# Minibinder mutations against an ASCH domain-containing protein

A phenylalanine on one helix of the target, an ASCH domain-containing protein from Sphingomonadaceae, marks the site for this 77-residue minibinder. The site also holds tryptophans, leucines, glutamates and a polar loop. Nothing here is measured in a lab: the structures are computed, and each effect is judged from the predicted interface.

Target sequence: MRAISLWQPWASAIPLGHKSIETRHWATPYRGELAIHAAKRFAREEREFAQIERALGRMPARLPLGAIVAVVDLIDVRTSDDLLAEGIGPIEKLYGNYGPGRFGWVLANVRPLREPVGCVGRQGFWTLPDVVVAAVRESIAT

Starting binder: MRELKRLMRAVLRGEVSPEVLERLESALKEWVAEAQATGNEMEQRFAHMGSAASEAYVAGEMSLEDFKVILRAALRR

Here is the predicted structure of the unmutated complex.
Amino acid sequence: MRAISLWQPWASAIPLGHKSIETRHWATPYRGELAIHAAKRFAREEREFAQIERALGRMPARLPLGAIVAVVDLIDVRTSDDLLAEGIGPIEKLYGNYGPGRFGWVLANVRPLREPVGCVGRQGFWTLPDVVVAAVRESIAT
Amino acid sequence: MRELKRLMRAVLRGEVSPEVLERLESALKEWVAEAQATGNEMEQRFAHMGSAASEAYVAGEMSLEDFKVILRAALRR
């Protein structure tokens, strides 16, 4: 199972239903299952962003760190310019970075984990260890 | 940035005329462009938050009180 890491609160915005496009400066031909990993990093500015979203009722008080939080399907990769031209909602725009030369990874079929699965993240596009895959599938199986 | 902060303070006082909101939206879009040019990741995220919130408020998709929460946070930067 392939994975990407996001900082909080952007990682939890996906299983919470607020974010369906992940913006990156690079594209991929990969399509299929994608694990969403919440990075262990949660610095002052990320906490500040999360506190604003909590005050607006979109985020909980506690967010998982260093863990898998959802499995999604990566169904398309679009340029930021094409996505902006088609019109994206203001909440989706708020949870992204749609600069020139960037890409939106279009996510579907969001399967939140019942329990986050602790895992050391990696940069870029990486693969879950087999033991983590088993725990993740157990957490989404109901 | 001085104009952006002045307009944010005006909205926080309840000044939500179409003229104030149009100028604020333009100033927030300028902030987005400036943040992209610097390459500062968190500044870009906050600028996008501000711009997206202004669009949502004008569209009737966000309350004034919720918009003020975002504006207070942006003003502290």

The binder initially meets the target through its third and fourth helices. Each variant is compared with the reference, meaning the best design up to that point. Target residues are labelled as such, and all others belong to the binder.

1. The variant with tyrosine in place of Met49 is thought to leave the binder about as able to bind. This helix 3 methionine lies against target Phe49, Ile52, Glu53 and Leu94. Tyrosine occupies much the same patch and adds hydrogen bonds to target Trp10 and Glu53, without evident benefit. The starting design remains the reference.

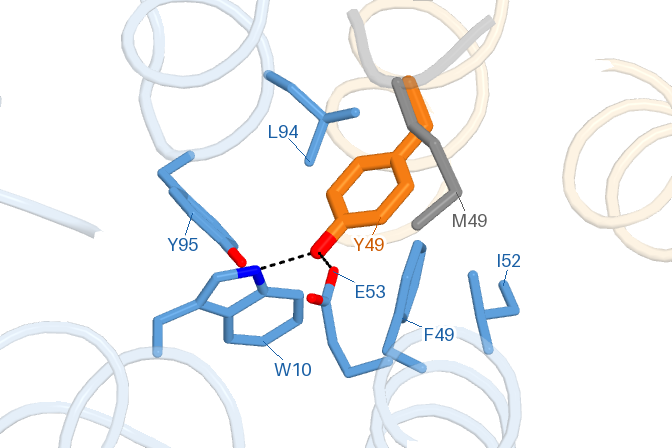
Tyrosine (orange) in place of Met49 (gray), with target residues including Trp10, Phe49 and Glu53 in blue. Only one of the repeated predictions is pictured each time, with dashes for its possible hydrogen bonds; the description keeps to bonds found in a majority of the models.

2. The binder takes asparagine in place of Gln36 and glutamate in place of Asp66, and its predicted grip tightens. Position 36, on helix 2, only grazes the target loop around Gly99 before and after, while position 66, on helix 4, stays against target Leu56. The contacts neither explain the gain nor single out a mutation. Both are carried forward.

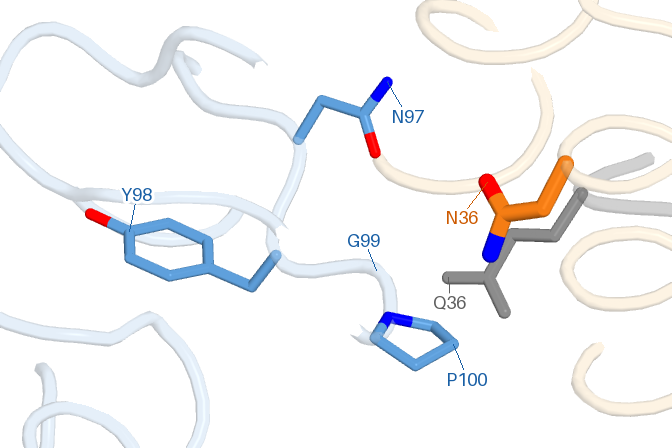
Asparagine in place of Gln36, with target Asn97, Tyr98, Gly99 and Pro100.

3. Set against the reference, the variant with isoleucine in place of Val69 is indistinguishable in predicted binding. The extra carbon extends this helix 4 residue's contact from target Leu56 to target Ala55 as well, apparently too little to matter alone. Valine stays.

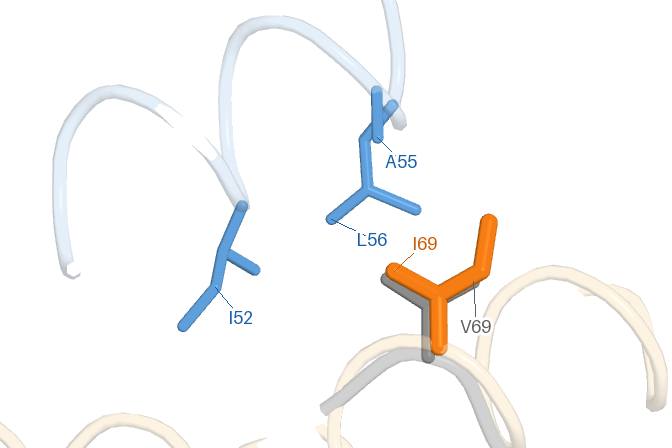
Isoleucine in place of Val69, with target Ile52, Ala55 and Leu56.

4. When leucine in place of Asn36 and serine in place of Ala52 are introduced, the modelled complex is far weaker. Leucine settles against target Gly99, which asparagine only brushes. Serine keeps alanine's contacts with target Lys93 and Leu94, but its hydroxyl may be costly to bury there. Either mutation could be responsible, and neither is kept.

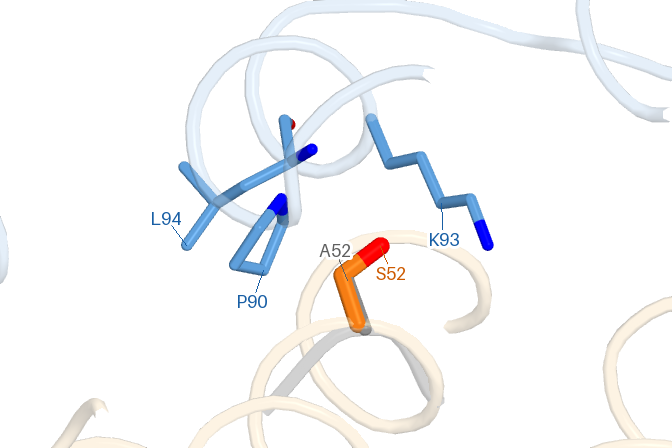
Serine in place of Ala52, with target Pro90, Lys93 and Leu94.

5. Tyrosine in place of Met49, with isoleucine in place of Val69, makes for a better predicted binder. Tyrosine retains methionine's packing and hydrogen-bonds to target Glu53, isoleucine adds target Ala55, and Met42 now reaches target Phe49. Neither mutation helps in its earlier solo test, so small gains may be adding up or may depend on the surrounding sequence. Both join the reference.

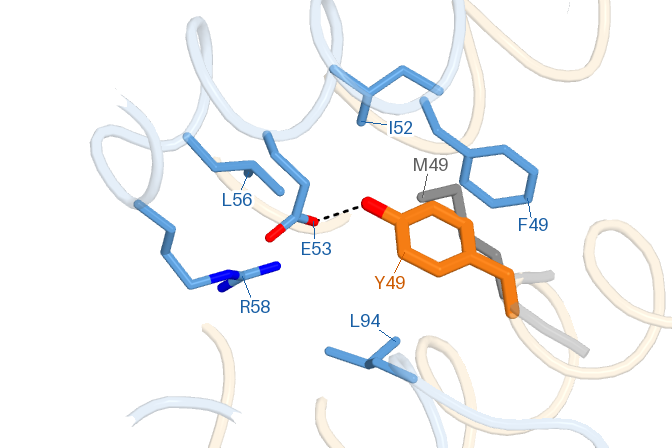
Tyrosine in place of Met49, with target Phe49, Ile52, Glu53 and Leu94.

6. Glutamine in place of Arg45 and tyrosine in place of Glu61 are expected to leave the binder far less able to bind. Like arginine, glutamine meets target Trp10 and Phe49, and loop position 61 still touches target Pro90. Elsewhere, Gln44 loses its packing against target Asn97 and Ala56 leaves target Pro90, suggesting that helix 3 shifts. The pair is dropped.

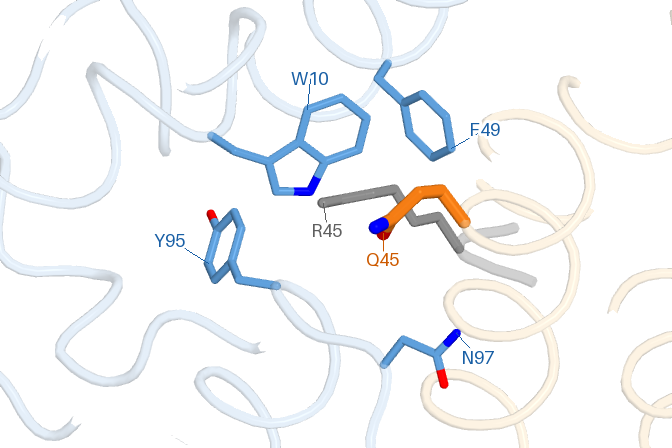
Glutamine in place of Arg45, with target Trp10, Phe49 and Asn97.

7. The binder is altered by valine in place of Phe46, and its modelled grip loosens greatly. The phenylalanine ring spans target Glu45 and Phe49, whereas valine reaches only the latter. Neighbouring Gln44 and Arg45 also lose packing. A short, branched side chain probably underfills this space, and phenylalanine stays.

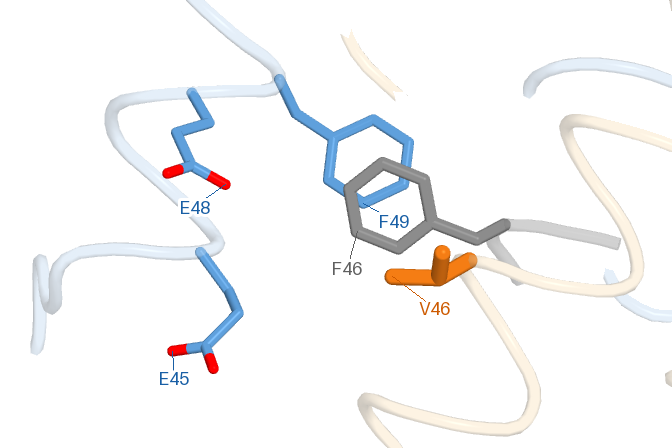
Valine in place of Phe46, with target Glu45, Glu48 and Phe49.

8. With tyrosine in place of Arg45 and glycine in place of Ala56, computed binding is far inferior to the reference's. Tyrosine adds target Trp7 to arginine's partners, but glycine nearly loses target Pro90 and may destabilize helix 3. Gln44 also parts from target Asn97, and His48 from target Tyr98. Neither mutation is retained.

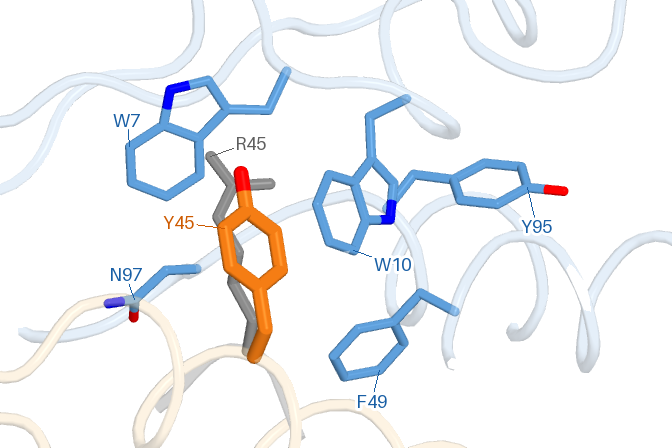
Tyrosine in place of Arg45, with target Trp7, Trp10 and Phe49.

9. When tryptophan in place of Ala52 and tyrosine in place of Ile69 are introduced, the complex is predicted to be about as tight. Tryptophan keeps target Leu94 and trades target Lys93 for target Leu56 and Ile91. Tyrosine moves from target Ala55 and Leu56 to target Ile52. New contacts may offset losses such as the Glu55 salt bridge to target Lys93. The reference stands.

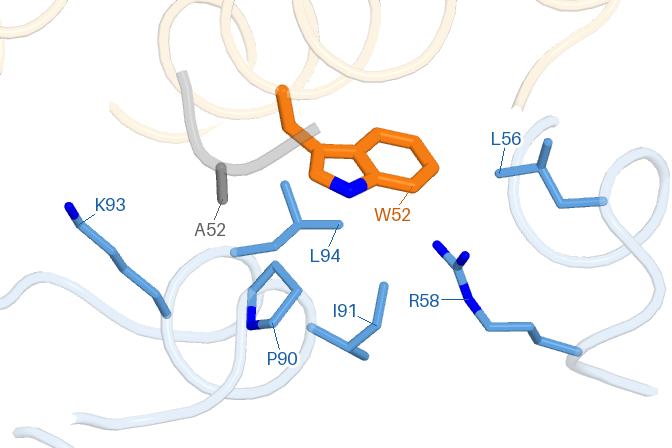
Tryptophan in place of Ala52, with target Leu56, Ile91 and Leu94.

10. Lysine in place of Arg77 makes for essentially unchanged predicted binding. The terminal arginine forms salt bridges with target Glu45 and Glu48, while lysine keeps only the latter. A positive charge near these acids may be enough. Arginine remains.

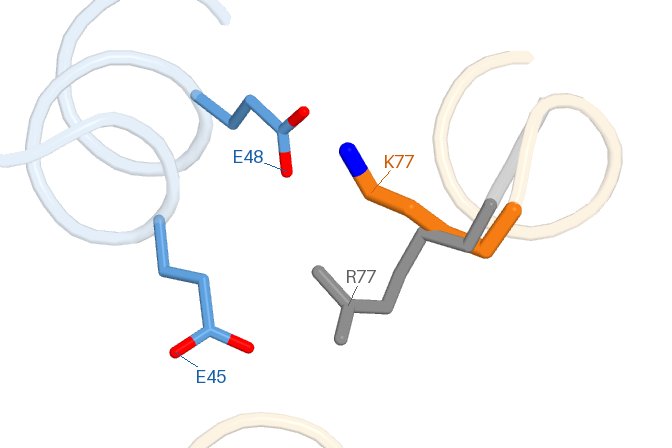
Lysine in place of Arg77, with target Glu45 and Glu48.

11. The variant with leucine in place of both Ile69 and Ile70 is predicted to be far less able to bind. Both positions still touch target Leu56, but position 69 loses target Ala55, and Met42 and Arg45 come away from target Phe49. Hydrophobicity hardly changes, so side-chain shape on helix 4 probably affects how helix 3 sits. Both isoleucines stay.

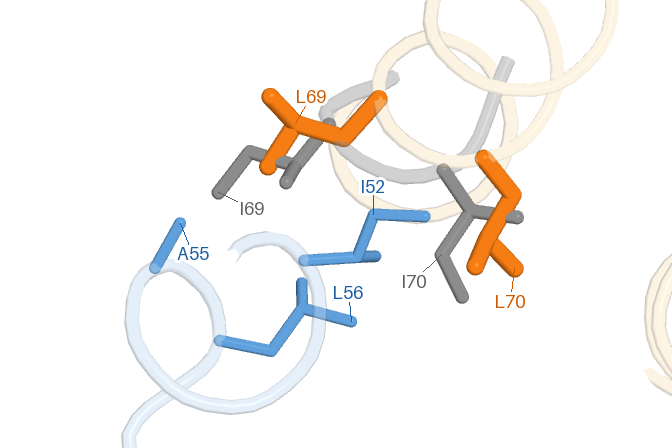
Leucines in place of Ile69 and Ile70, with target Ile52, Ala55 and Leu56.

12. The binder receives methionine in place of Tyr49 and aspartate in place of Glu66, and its computed grip loosens. Restoring these starting residues preserves their local packing but removes the hydrogen bond to target Glu53 and the contact between Met42 and target Phe49. Those losses may explain the decline, though the shorter acid could contribute. The reference is unchanged.

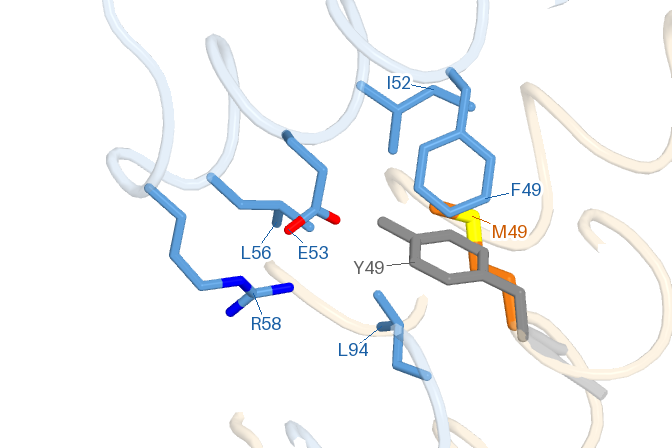
Methionine in place of Tyr49, with target Phe49, Glu53 and Leu94.

13. Set against the reference, asparagine in place of Tyr49 with phenylalanine in place of Glu55 gives far inferior predicted binding. The mutations remove both the ring lying against target Phe49, Ile52 and Leu94 and the charge paired with target Lys93. The binder cannot be placed reliably, so its new contacts are unknown. Both are discarded.

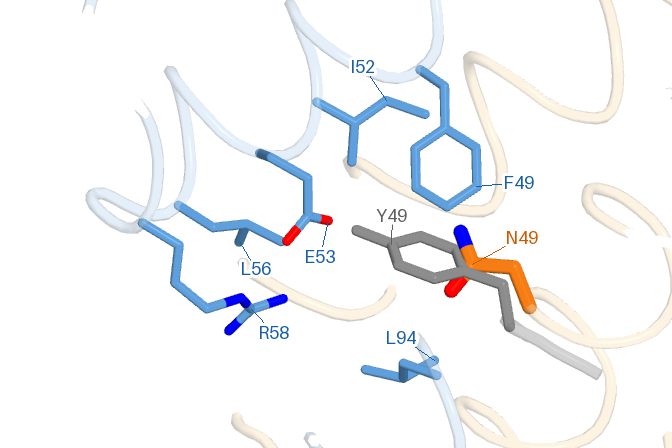
Asparagine in place of Tyr49, with target Phe49, Ile52 and Glu53.

14. When valine in place of Tyr49 is introduced, the complex is expected to be far weaker. Again, no dependable arrangement emerges. Valine is hydrophobic but much shorter than tyrosine or methionine, which suggests that this position needs reach to fill the patch between target Phe49 and Leu94. Tyrosine stays.

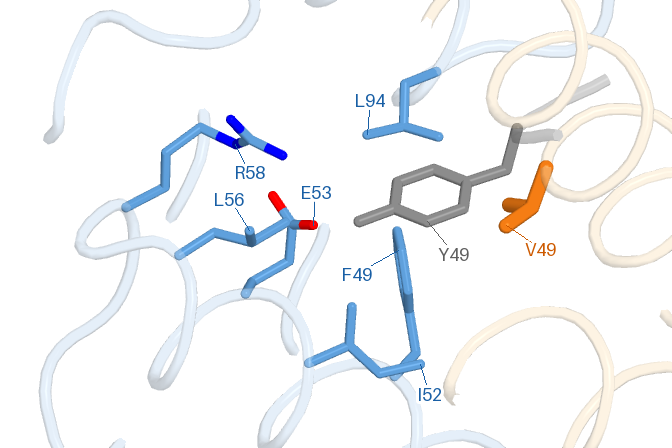
Valine in place of Tyr49, with target Phe49, Ile52 and Leu94.

15. Glutamine in place of His48 makes for a better predicted binder. On helix 3, histidine hydrogen-bonds to target Asn97 and rests against both it and target Tyr98. Glutamine preserves all this and adds a hydrogen bond to the backbone of target Tyr98, so its flexible amide probably fits the loop better. It enters the reference.

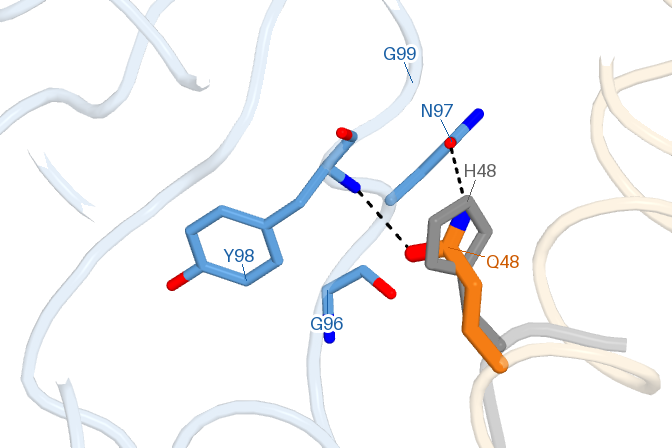
Glutamine in place of His48, with target Gly96, Asn97, Tyr98 and Gly99.

16. Serine in place of Thr38 is expected to leave the binder about as able to bind. Neither side chain makes lasting contact with the target from this helix 2 position, so the lost methyl group presumably matters little. Threonine is kept.

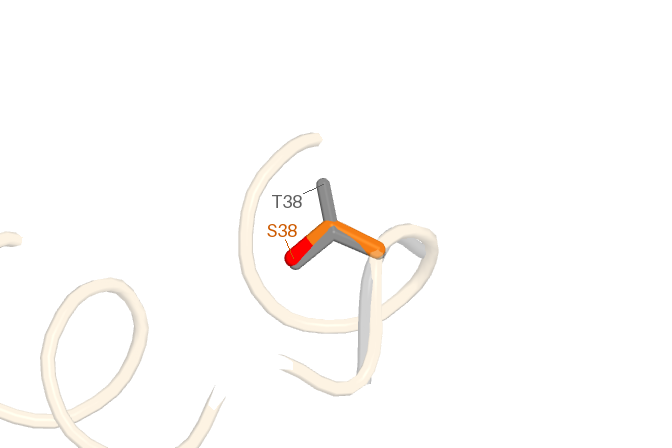
Serine in place of Thr38, with no target residue near enough to draw.

17. The binder is altered by leucine in place of Gln44 and lysine in place of Arg77, and its predicted grip loosens. Leucine cannot make glutamine's hydrogen bond to target Asn97 and only skims that residue, while lysine here keeps both of arginine's salt bridges. Since lysine alone is neutral in variant 10, leucine is the likelier cause, though it is not tested separately. Neither is adopted.

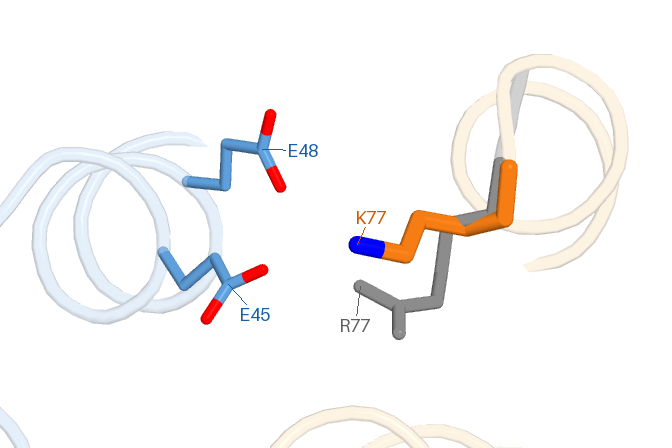
Lysine in place of Arg77, with target Glu45 and Glu48.

18. With tyrosine in place of Met42 and glutamine in place of Met62, modelled binding is far inferior to the reference's. Tyrosine gains a hydrogen bond to target Glu48 but abandons target Trp7 and Trp10, which flexible methionine may fit more easily. Loop position 62, previously scarcely in contact, now meets target Ile91. Their effects cannot be separated, and both are dropped.

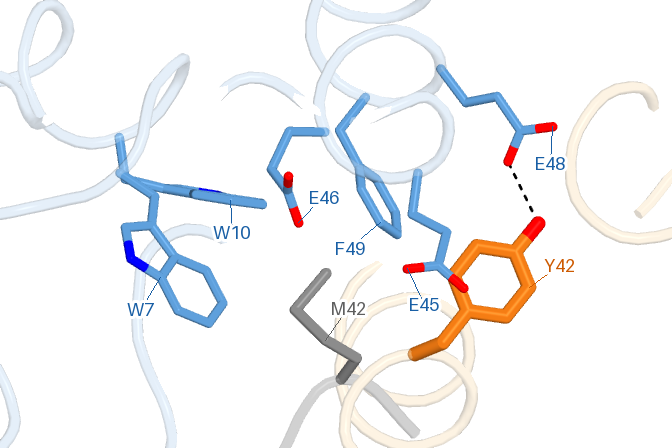
Tyrosine in place of Met42, with target Trp7, Trp10, Glu48 and Phe49.

19. When threonine in place of Ala52 is introduced, the predicted complex is far weaker. Threonine still touches target Lys93 and Leu94, but Glu41 loses its salt bridge to target Arg102 and Met42 leaves target Phe49. Size alone is an unlikely cause, given the tryptophan tolerated in variant 9. As with serine, a buried hydroxyl or a lower helix preference may be responsible. Alanine stays.

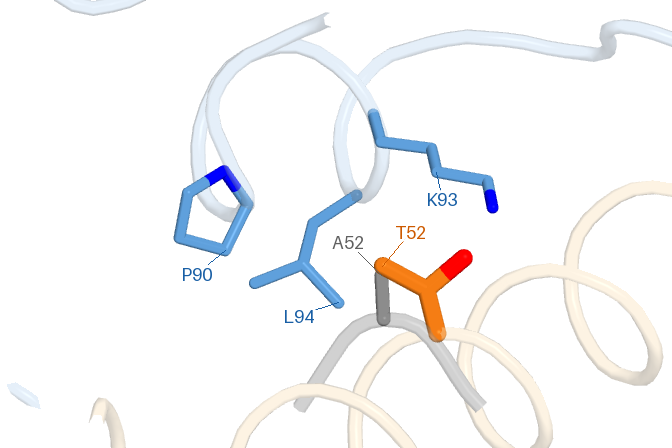
Threonine in place of Ala52, with target Pro90, Lys93 and Leu94.

The best design overall is variant 15, which is predicted to bind far better than the start. It carries the new residues Asn36, Gln48, Tyr49, Glu66 and Ile69.

Final binder: MRELKRLMRAVLRGEVSPEVLERLESALKEWVAEANATGNEMEQRFAQYGSAASEAYVAGEMSLEEFKIILRAALRR

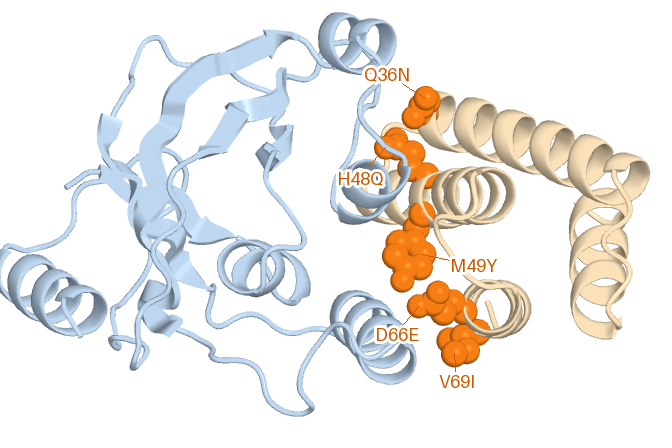
The final complex, with the target pale blue, the binder pale orange and side chains that differ from the start as orange spheres.

The predictions favor a binder whose helix 3 covers target Phe49 and its neighbours with large side chains: flexible methionine at 42, phenylalanine at 46, and a long residue at 49, preferably tyrosine, which can hydrogen-bond to target Glu53. Toward target Asn97 and Tyr98, they favor hydrogen-bonding glutamines at 44 and 48. On helix 4, Glu66, Ile69 and Ile70 suit the surface around target Leu56, although the evidence for these, as for Met42, Gln44 and Arg45, comes from paired mutations. Either arginine or lysine serves at 77, beside the target's glutamates.

The predictions disfavor short side chains at 46 and 49 and small hydroxyl-bearing ones at 52. Less certainly, they argue against leucine at 44, glycine at 56, leucines at 69 and 70 together, and replacing Met42 or Arg45.